Biochemist: An isoleucine on a short strand of the target meets both a helix and a strand of our 90-residue minibinder. The target is a lipocalin-like domain-containing protein from Flavobacteriaceae.

Its sequence is: MKRNLYLLLMATAVLFSCSEDKETTDAAANSILGTWDLTALEIDEATATDDMEMGEDLLNFLTAMDCYIVTLTFNEDLSLQTENSANYIQINVNPGGTGLDVPCPTEKDIDNTVYTYENGVLTFIDDNQETVTVAVVINGDTMVVSAQELGVDNFDTGGELVFMRR

The binder starts as: NNHIFPYNLEFLVKPEDDLEDVIEKAFEETKEVLEEIFGGKVPEEFLFDFRFVIRFFLWRFRLHLEKGLSATLFIDISDEGYVRIYVRLN

Co-folded model of the target and the binder:
Amino acid sequence: MKRNLYLLLMATAVLFSCSEDKETTDAAANSILGTWDLTALEIDEATATDDMEMGEDLLNFLTAMDCYIVTLTFNEDLSLQTENSANYIQINVNPGGTGLDVPCPTEKDIDNTVYTYENGVLTFIDDNQETVTVAVVINGDTMVVSAQELGVDNFDTGGELVFMRR
Amino acid sequence: NNHIFPYNLEFLVKPEDDLEDVIEKAFEETKEVLEEIFGGKVPEEFLFDFRFVIRFFLWRFRLHLEKGLSATLFIDISDEGYVRIYVRLN
């Protein structure tokens, strides 16, 4: 099931004509510009694979610790930077049975590309120099996008990625 | 967190490998090192914990193996018995 986000009305010039113009009142709230942290993978139980469930669990665990391993930065100059620390996760097992220690990784894989964003559609150039076009749903501080279509390494098998604005 | 890790194990995981076999090999070799460090039996709770982490990492990276890629499981062990586990693709 796709979870749609509500458009936020940031400012309303209210004449009691009850008109709503989401193209003009929510432009800043729906901007893709800025830095976004991956917080969750939402999956459909009917199509879930073990890989998708593991990705969901990993992100939930890390988000609960305020650790964000995938970050997207969209700049005004139309540059897009992806930071991905998934390959640098380490888990320490403590002697004496006191459980697990998961340091938040500081190493990351960094990729830089160019993008355009218009009318809910993100277009960017991937590592193979191919144009990728993906629908993005932004509602204020939340960005939802198909994991398979976005193609972020380690998070590209299925479900919907939920990014939160930093 | 300033541990020195003088024991370093590496397990290449290829697409054709049986993942359970790799998990068991990594578990047994890690256990052997820990038994030497502790001078005897390793606590069962500790054995359970690092087997779980090995399994978690190998299942997490399974999709890369299905694409025909390989990964290396690293297990670093300190003189105090701290176990650090991670995976590197390729």

How do they fit together?

Structural biologist: That isoleucine is I91. The binder's third strand forms backbone hydrogen bonds with target I91 and V93, while its second helix lies across those residues and reaches target M54 and N154. All structures and outcomes here are computed predictions, with no experiment to confirm them. Each variant is compared with the parent sequence, the best design so far, and only one that ranks higher passes its mutations on.

Biochemist: What do F46H and D49F do together in the binder's second helix?

Structural biologist: The variant ranks about level with the parent sequence. Histidine keeps the phenylalanine's contacts with target V93 and P95 but loses N94. Binder D49 only grazes the target, whereas F49 rests against its G97, G99 and L100. Both mutations may be neutral, or they may cancel.

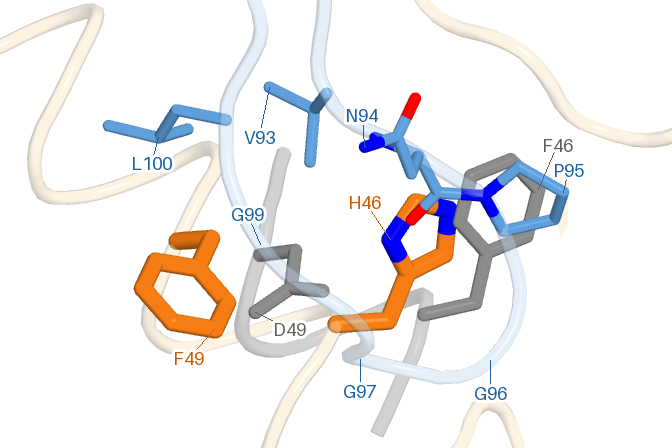
F46H and D49F near target V93, N94, P95, G97, G99 and L100, with old side chains gray, new ones orange and target residues blue. Here and below, any dashes link polar atoms that lie close in one sampled model; the description keeps to bonds found in a majority of the models.

Biochemist: And F57V, further along that helix?

Structural biologist: It ranks lower. The phenylalanine lies against target I89 and I91, and with valine the binder cannot be placed confidently. Valine is probably too short to cover those hydrophobic side chains.

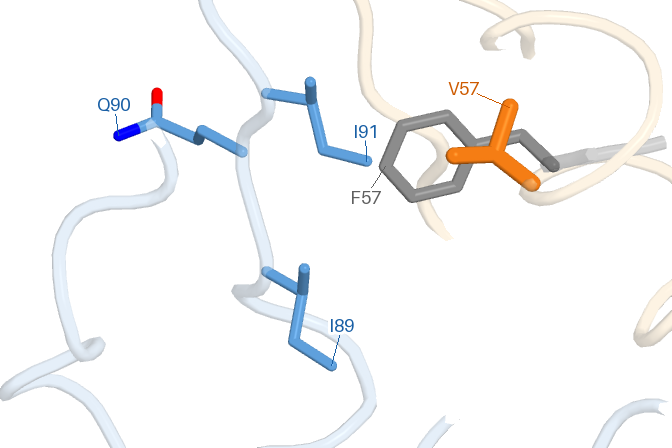
F57V, laid onto the earlier design's pose, beside target I89, Q90 and I91.

Biochemist: What about V53Y, a turn earlier?

Structural biologist: This also ranks lower. The valine nestles against target I91 and L100, while the tyrosine variant has no reliable predicted arrangement. A large ring with a polar tip may not fit that space.

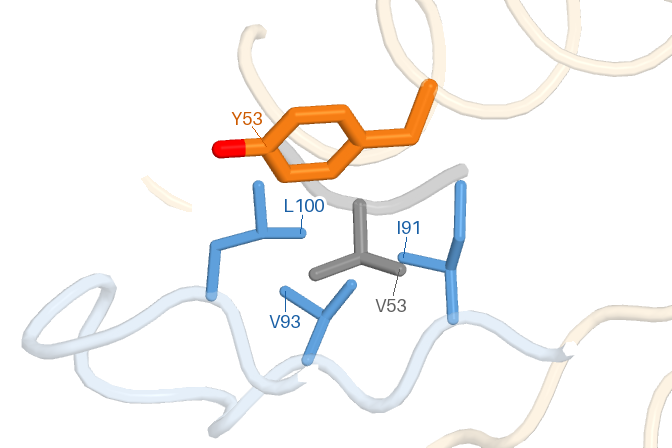
V53Y with target I91, V93 and L100.

Biochemist: How does F56A fare on the same helix?

Structural biologist: Its rank is essentially unchanged. The ring touches target M54, L58 and I91, and alanine reaches only M54. That extra hydrophobic coverage apparently adds little, however useful it looks.

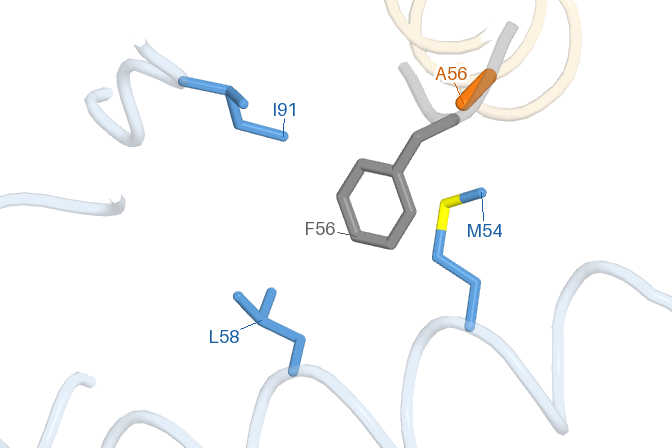
F56A with target M54, L58 and I91.

Biochemist: What happens with F57Y?

Structural biologist: The variant ranks lower. Tyrosine adds only a hydroxyl to the ring that covers target I89 and I91, yet the binder's placement becomes uncertain. Burying a polar group against isoleucines may be costly, or there may be no room for it.

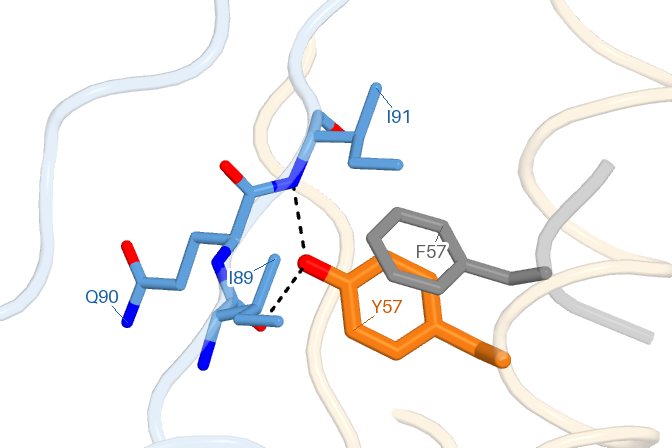
F57Y with target I89, Q90 and I91.

Biochemist: And the same exchange at another position, F46Y?

Structural biologist: It ranks about the same as the parent sequence. Tyrosine preserves the packing against target V93, N94 and P95 and adds a hydrogen bond to the V93 backbone. Having a polar partner may be why tyrosine is tolerated here, though the bond brings no evident gain.

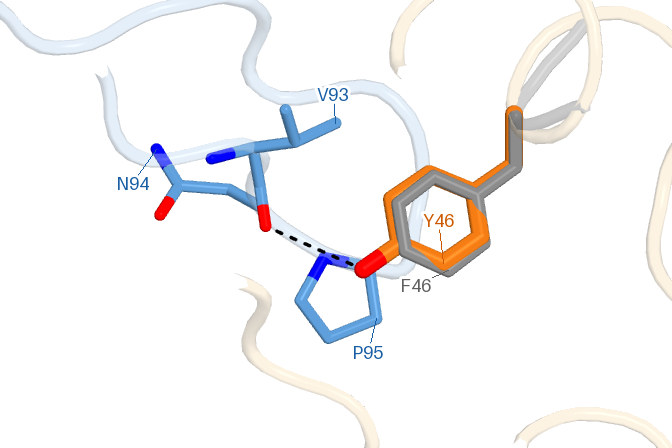
F46Y, with the old binder laid onto the new pose, beside target V93, N94 and P95.

Biochemist: What comes of pairing R62P in the helix with I85K in the third strand?

Structural biologist: That ranks far lower. In the parent sequence, R62 just brushes target D51, and I85 pairs its backbone with target I91. The variant yields no trustworthy complex. Proline could disrupt the helix, and lysine could bring a charge into hydrophobic surroundings, but their effects cannot be separated.

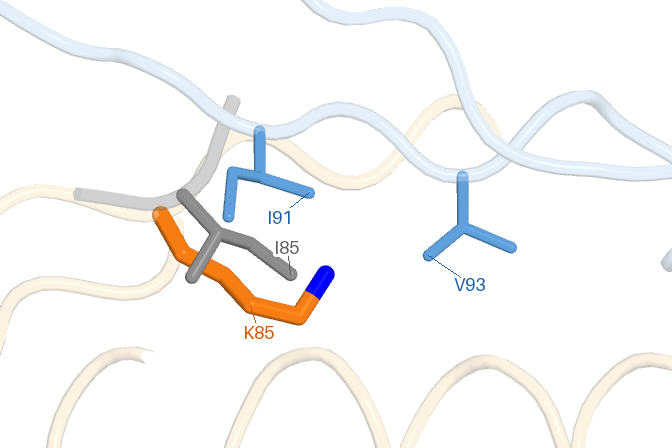
I85K with target I91 and V93.

Biochemist: How about F50V, in the helix?

Structural biologist: It ranks higher and becomes the parent sequence. Both side chains sit against target V93. Elsewhere, binder R88 gains a hydrogen bond to the backbone of target N87, and binder F56 loses touch with target L58. The smaller hydrophobic residue may let the helix and strand settle more comfortably on the target.

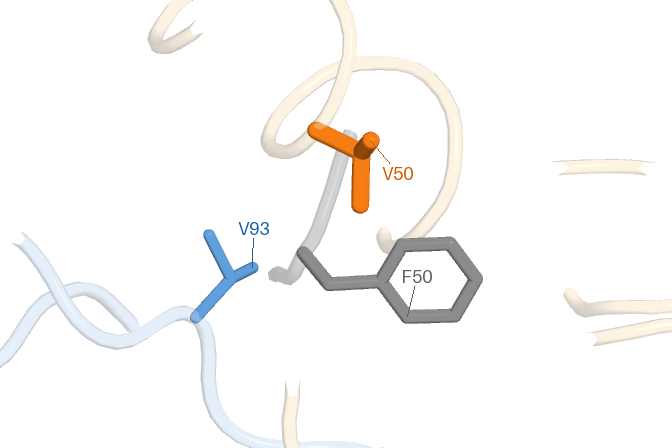
F50V with target V93.

Biochemist: What does I85Y do in the strand?

Structural biologist: It ranks lower. The backbone bond to target I91 survives, and binder R84 gains a hydrogen bond to target Q90. However, the tyrosine now leans on target V93 while binder V50 loses that contact, which suggests the ring crowds out the helix.

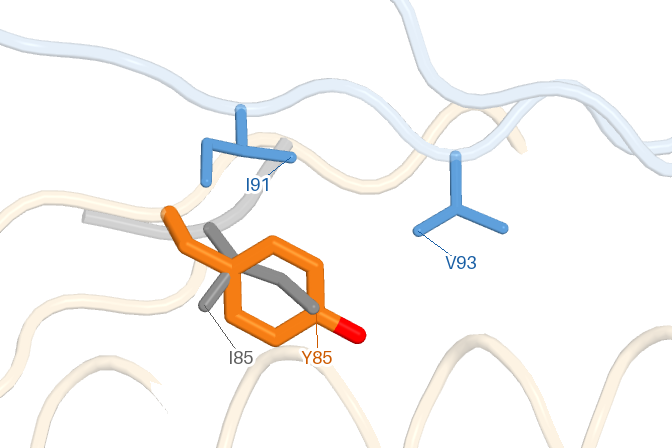
I85Y with target I91 and V93.

Biochemist: Back in the helix, what about F56M?

Structural biologist: The ranking holds steady. Methionine covers target M54 and I91 as phenylalanine does, although binder L63 loses a contact with target D156. Together with the alanine result, this implies that the position needs no aromatic ring.

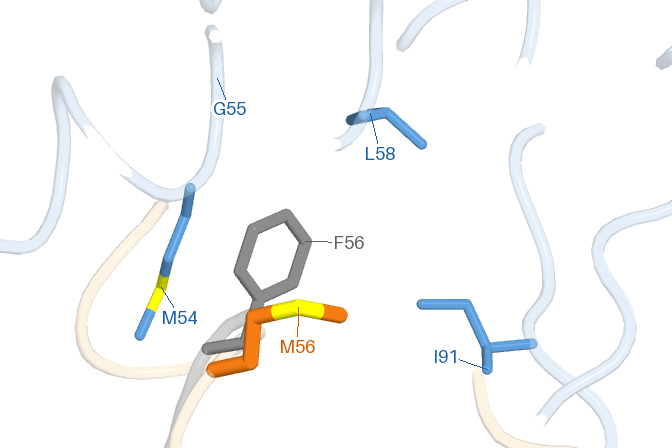
F56M with target M54, G55, L58 and I91.

Biochemist: And F52R, a turn away?

Structural biologist: This one ranks higher, so R52 joins V50 in the parent sequence. Arginine lies against target M54, as the ring did. Binder D49 now meets target L100, while binder R88 loses its bond to target N87. Arginine may suit a partly exposed position, offering a hydrocarbon stem to the methionine and a charged tip to water, but the contacts don't settle the reason.

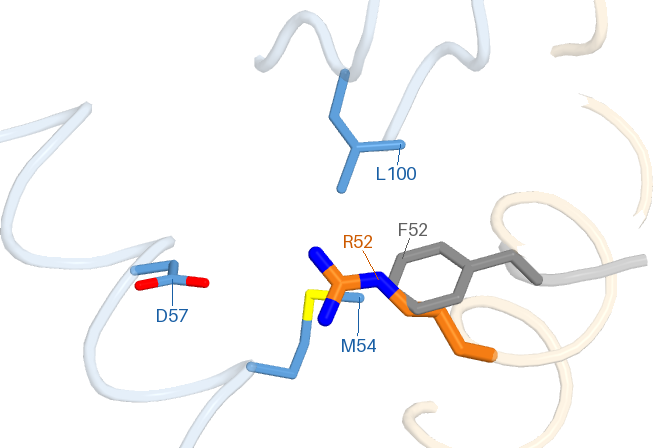
F52R with target M54, D57 and L100.

Biochemist: What does K67R do, far along the helix?

Structural biologist: It leaves the rank about where it is. Lysine has no consistent target contact, and arginine only skims target N128. Binder R60 gains a hydrogen bond to target N154, but swapping one positive residue for another at the periphery seems to matter little.

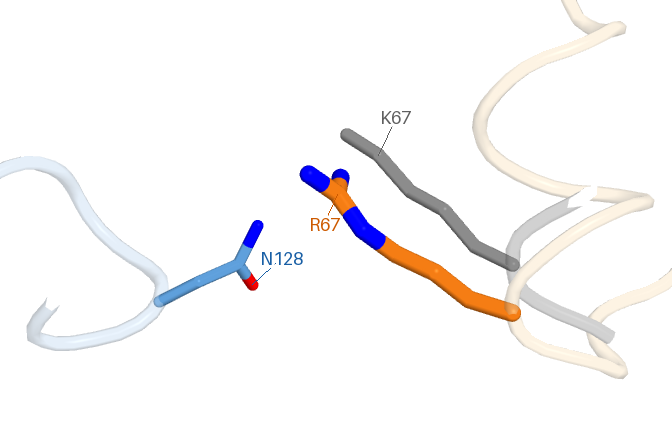
K67R with target N128.

Biochemist: How does V83W fare in the third strand?

Structural biologist: It ranks far lower. Tryptophan keeps the valine's backbone bond with target V93 and also presses against that residue, while binder R52 loses target M54. The bulky ring may shift how the binder sits, even with the strands still paired.

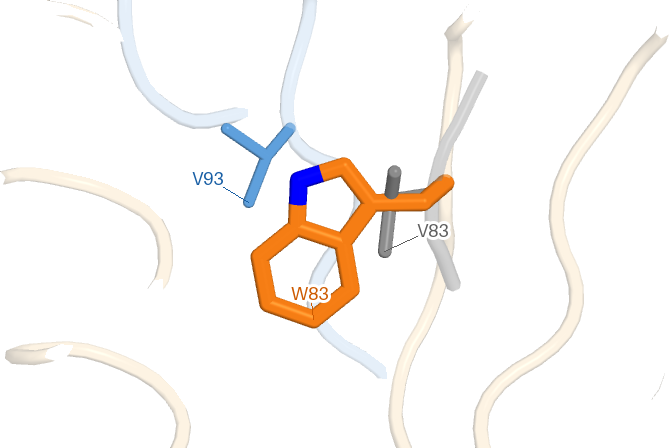
V83W with target V93.

Biochemist: And H64R, in the helix?

Structural biologist: It comes out roughly even with the parent sequence. Histidine has no stable partner on the target, whereas arginine forms a salt bridge with its D153. An exposed charge pair may do little more than repay the cost of displacing water.

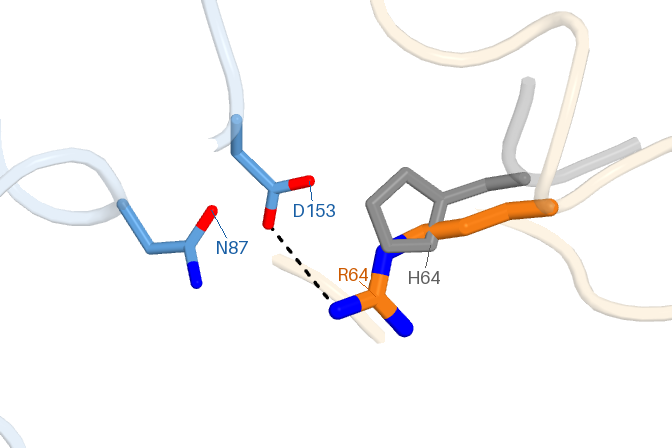
H64R with target N87 and D153.

Biochemist: What about R60N, one turn back?

Structural biologist: Again the rank is about the same. Asparagine rests against target N154 as arginine does, and binder W59 gains a hydrogen bond to target D51. The positive charge appears dispensable here.

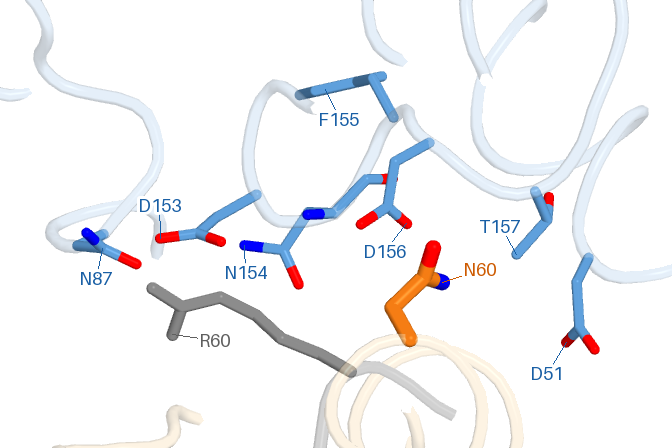
R60N with target D51, N87 and the loop from D153 to T157.

Biochemist: And R60L?

Structural biologist: That ranks higher and is carried forward. Leucine itself makes only glancing contact with target D153 and N154. Around it, binder R55 now meets target D51, and binder W59 settles against target M52 and gains a backbone hydrogen bond with target N154. The benefit looks indirect: leucine, compact and favorable in helices, may help its neighbors seat in a way neither polar residue does.

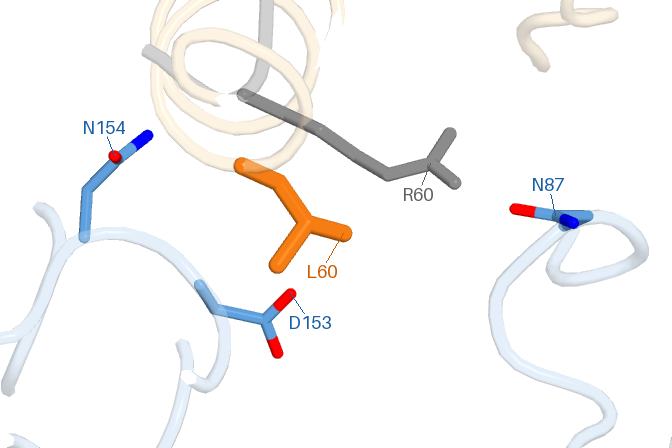
R60L with target N87, D153 and N154.

Biochemist: What happens with L63R in the helix plus V87M in the strand?

Structural biologist: The pair ranks higher, and both enter the parent sequence. Leucine scarcely reaches target G151 and N154. Arginine lies along target D153 and D156, forming a salt bridge with D156 and a hydrogen bond to its backbone. Binder position 87 only grazes target N87 with either side chain.

Binder F57, W59 and L60 also gain packing against target Q90, T157 and N154, respectively. Meanwhile W59 gives up its bond to target N154 and its contact with target F155, and binder L89 leaves target N87. Arginine complementing an acidic loop is a plausible explanation, but neither mutation is tested alone.

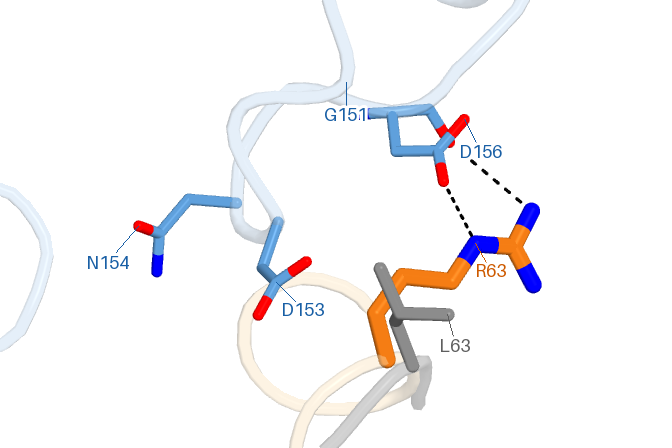
L63R with target G151, D153, N154 and D156.

Biochemist: What does F57L do in the helix?

Structural biologist: It ranks about level, so phenylalanine stays. The ring spans target I89, Q90 and I91, while leucine retains only I91. Binder H64 gains a hydrogen bond to target N87, and binder R88 loses one to the backbone of target Y88. Leucine may suffice because it is longer than valine and lacks tyrosine's hydroxyl, though those variants come from an earlier parent sequence.

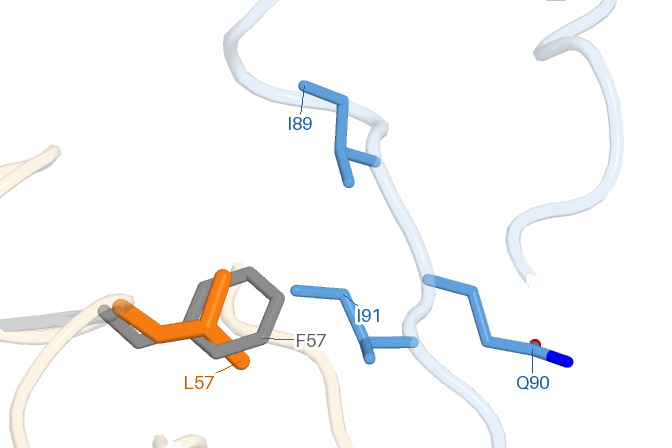
F57L with target I89, Q90 and I91.

Biochemist: Which design ranks highest overall?

Structural biologist: The one carrying F50V, F52R, R60L, L63R and V87M. It ranks far higher than the start, and its interface is predicted with confidence.

Its sequence is: NNHIFPYNLEFLVKPEDDLEDVIEKAFEETKEVLEEIFGGKVPEEFLFDVRRVIRFFLWLFRRHLEKGLSATLFIDISDEGYVRIYMRLN

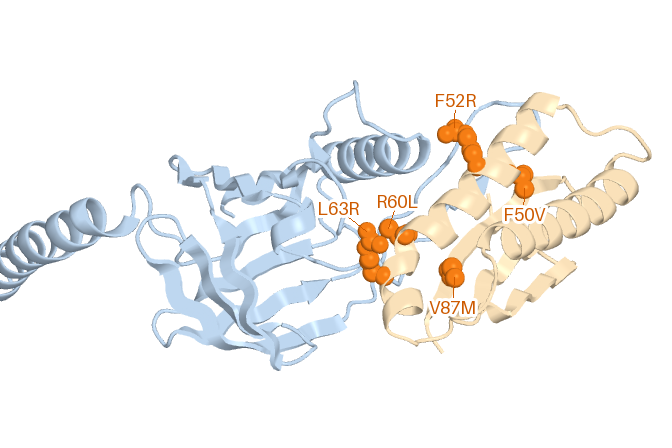
The whole final complex, with the target pale blue, the binder pale orange and side chains that differ from the start as orange spheres.

Biochemist: So what does this target want from a binder?

Structural biologist: The predictions favor a binder strand paired with target I91 and V93, with valine at binder position 83 and isoleucine at 85. Beside it, the helix covers target I89, I91, V93 and L100 with closely fitted hydrophobic side chains: valines at binder positions 50 and 53, and phenylalanine or leucine at 57. Binder positions 46 and 56 touch the target but are more permissive.

Around that core, they favor binder R52 beside target M54, binder L60 beside target N154, and binder R63 facing target D153 and D156, this last supported only together with V87M. Arginine at binder position 64 or 67 adds no clear advantage.

They disfavor bulky aromatics at binder positions 53, 83 and 85, valine or tyrosine at 57, and proline at 62 combined with lysine at 85. Fit around the target's hydrophobic strand seems to matter more for predicted binding than simply adding contacts.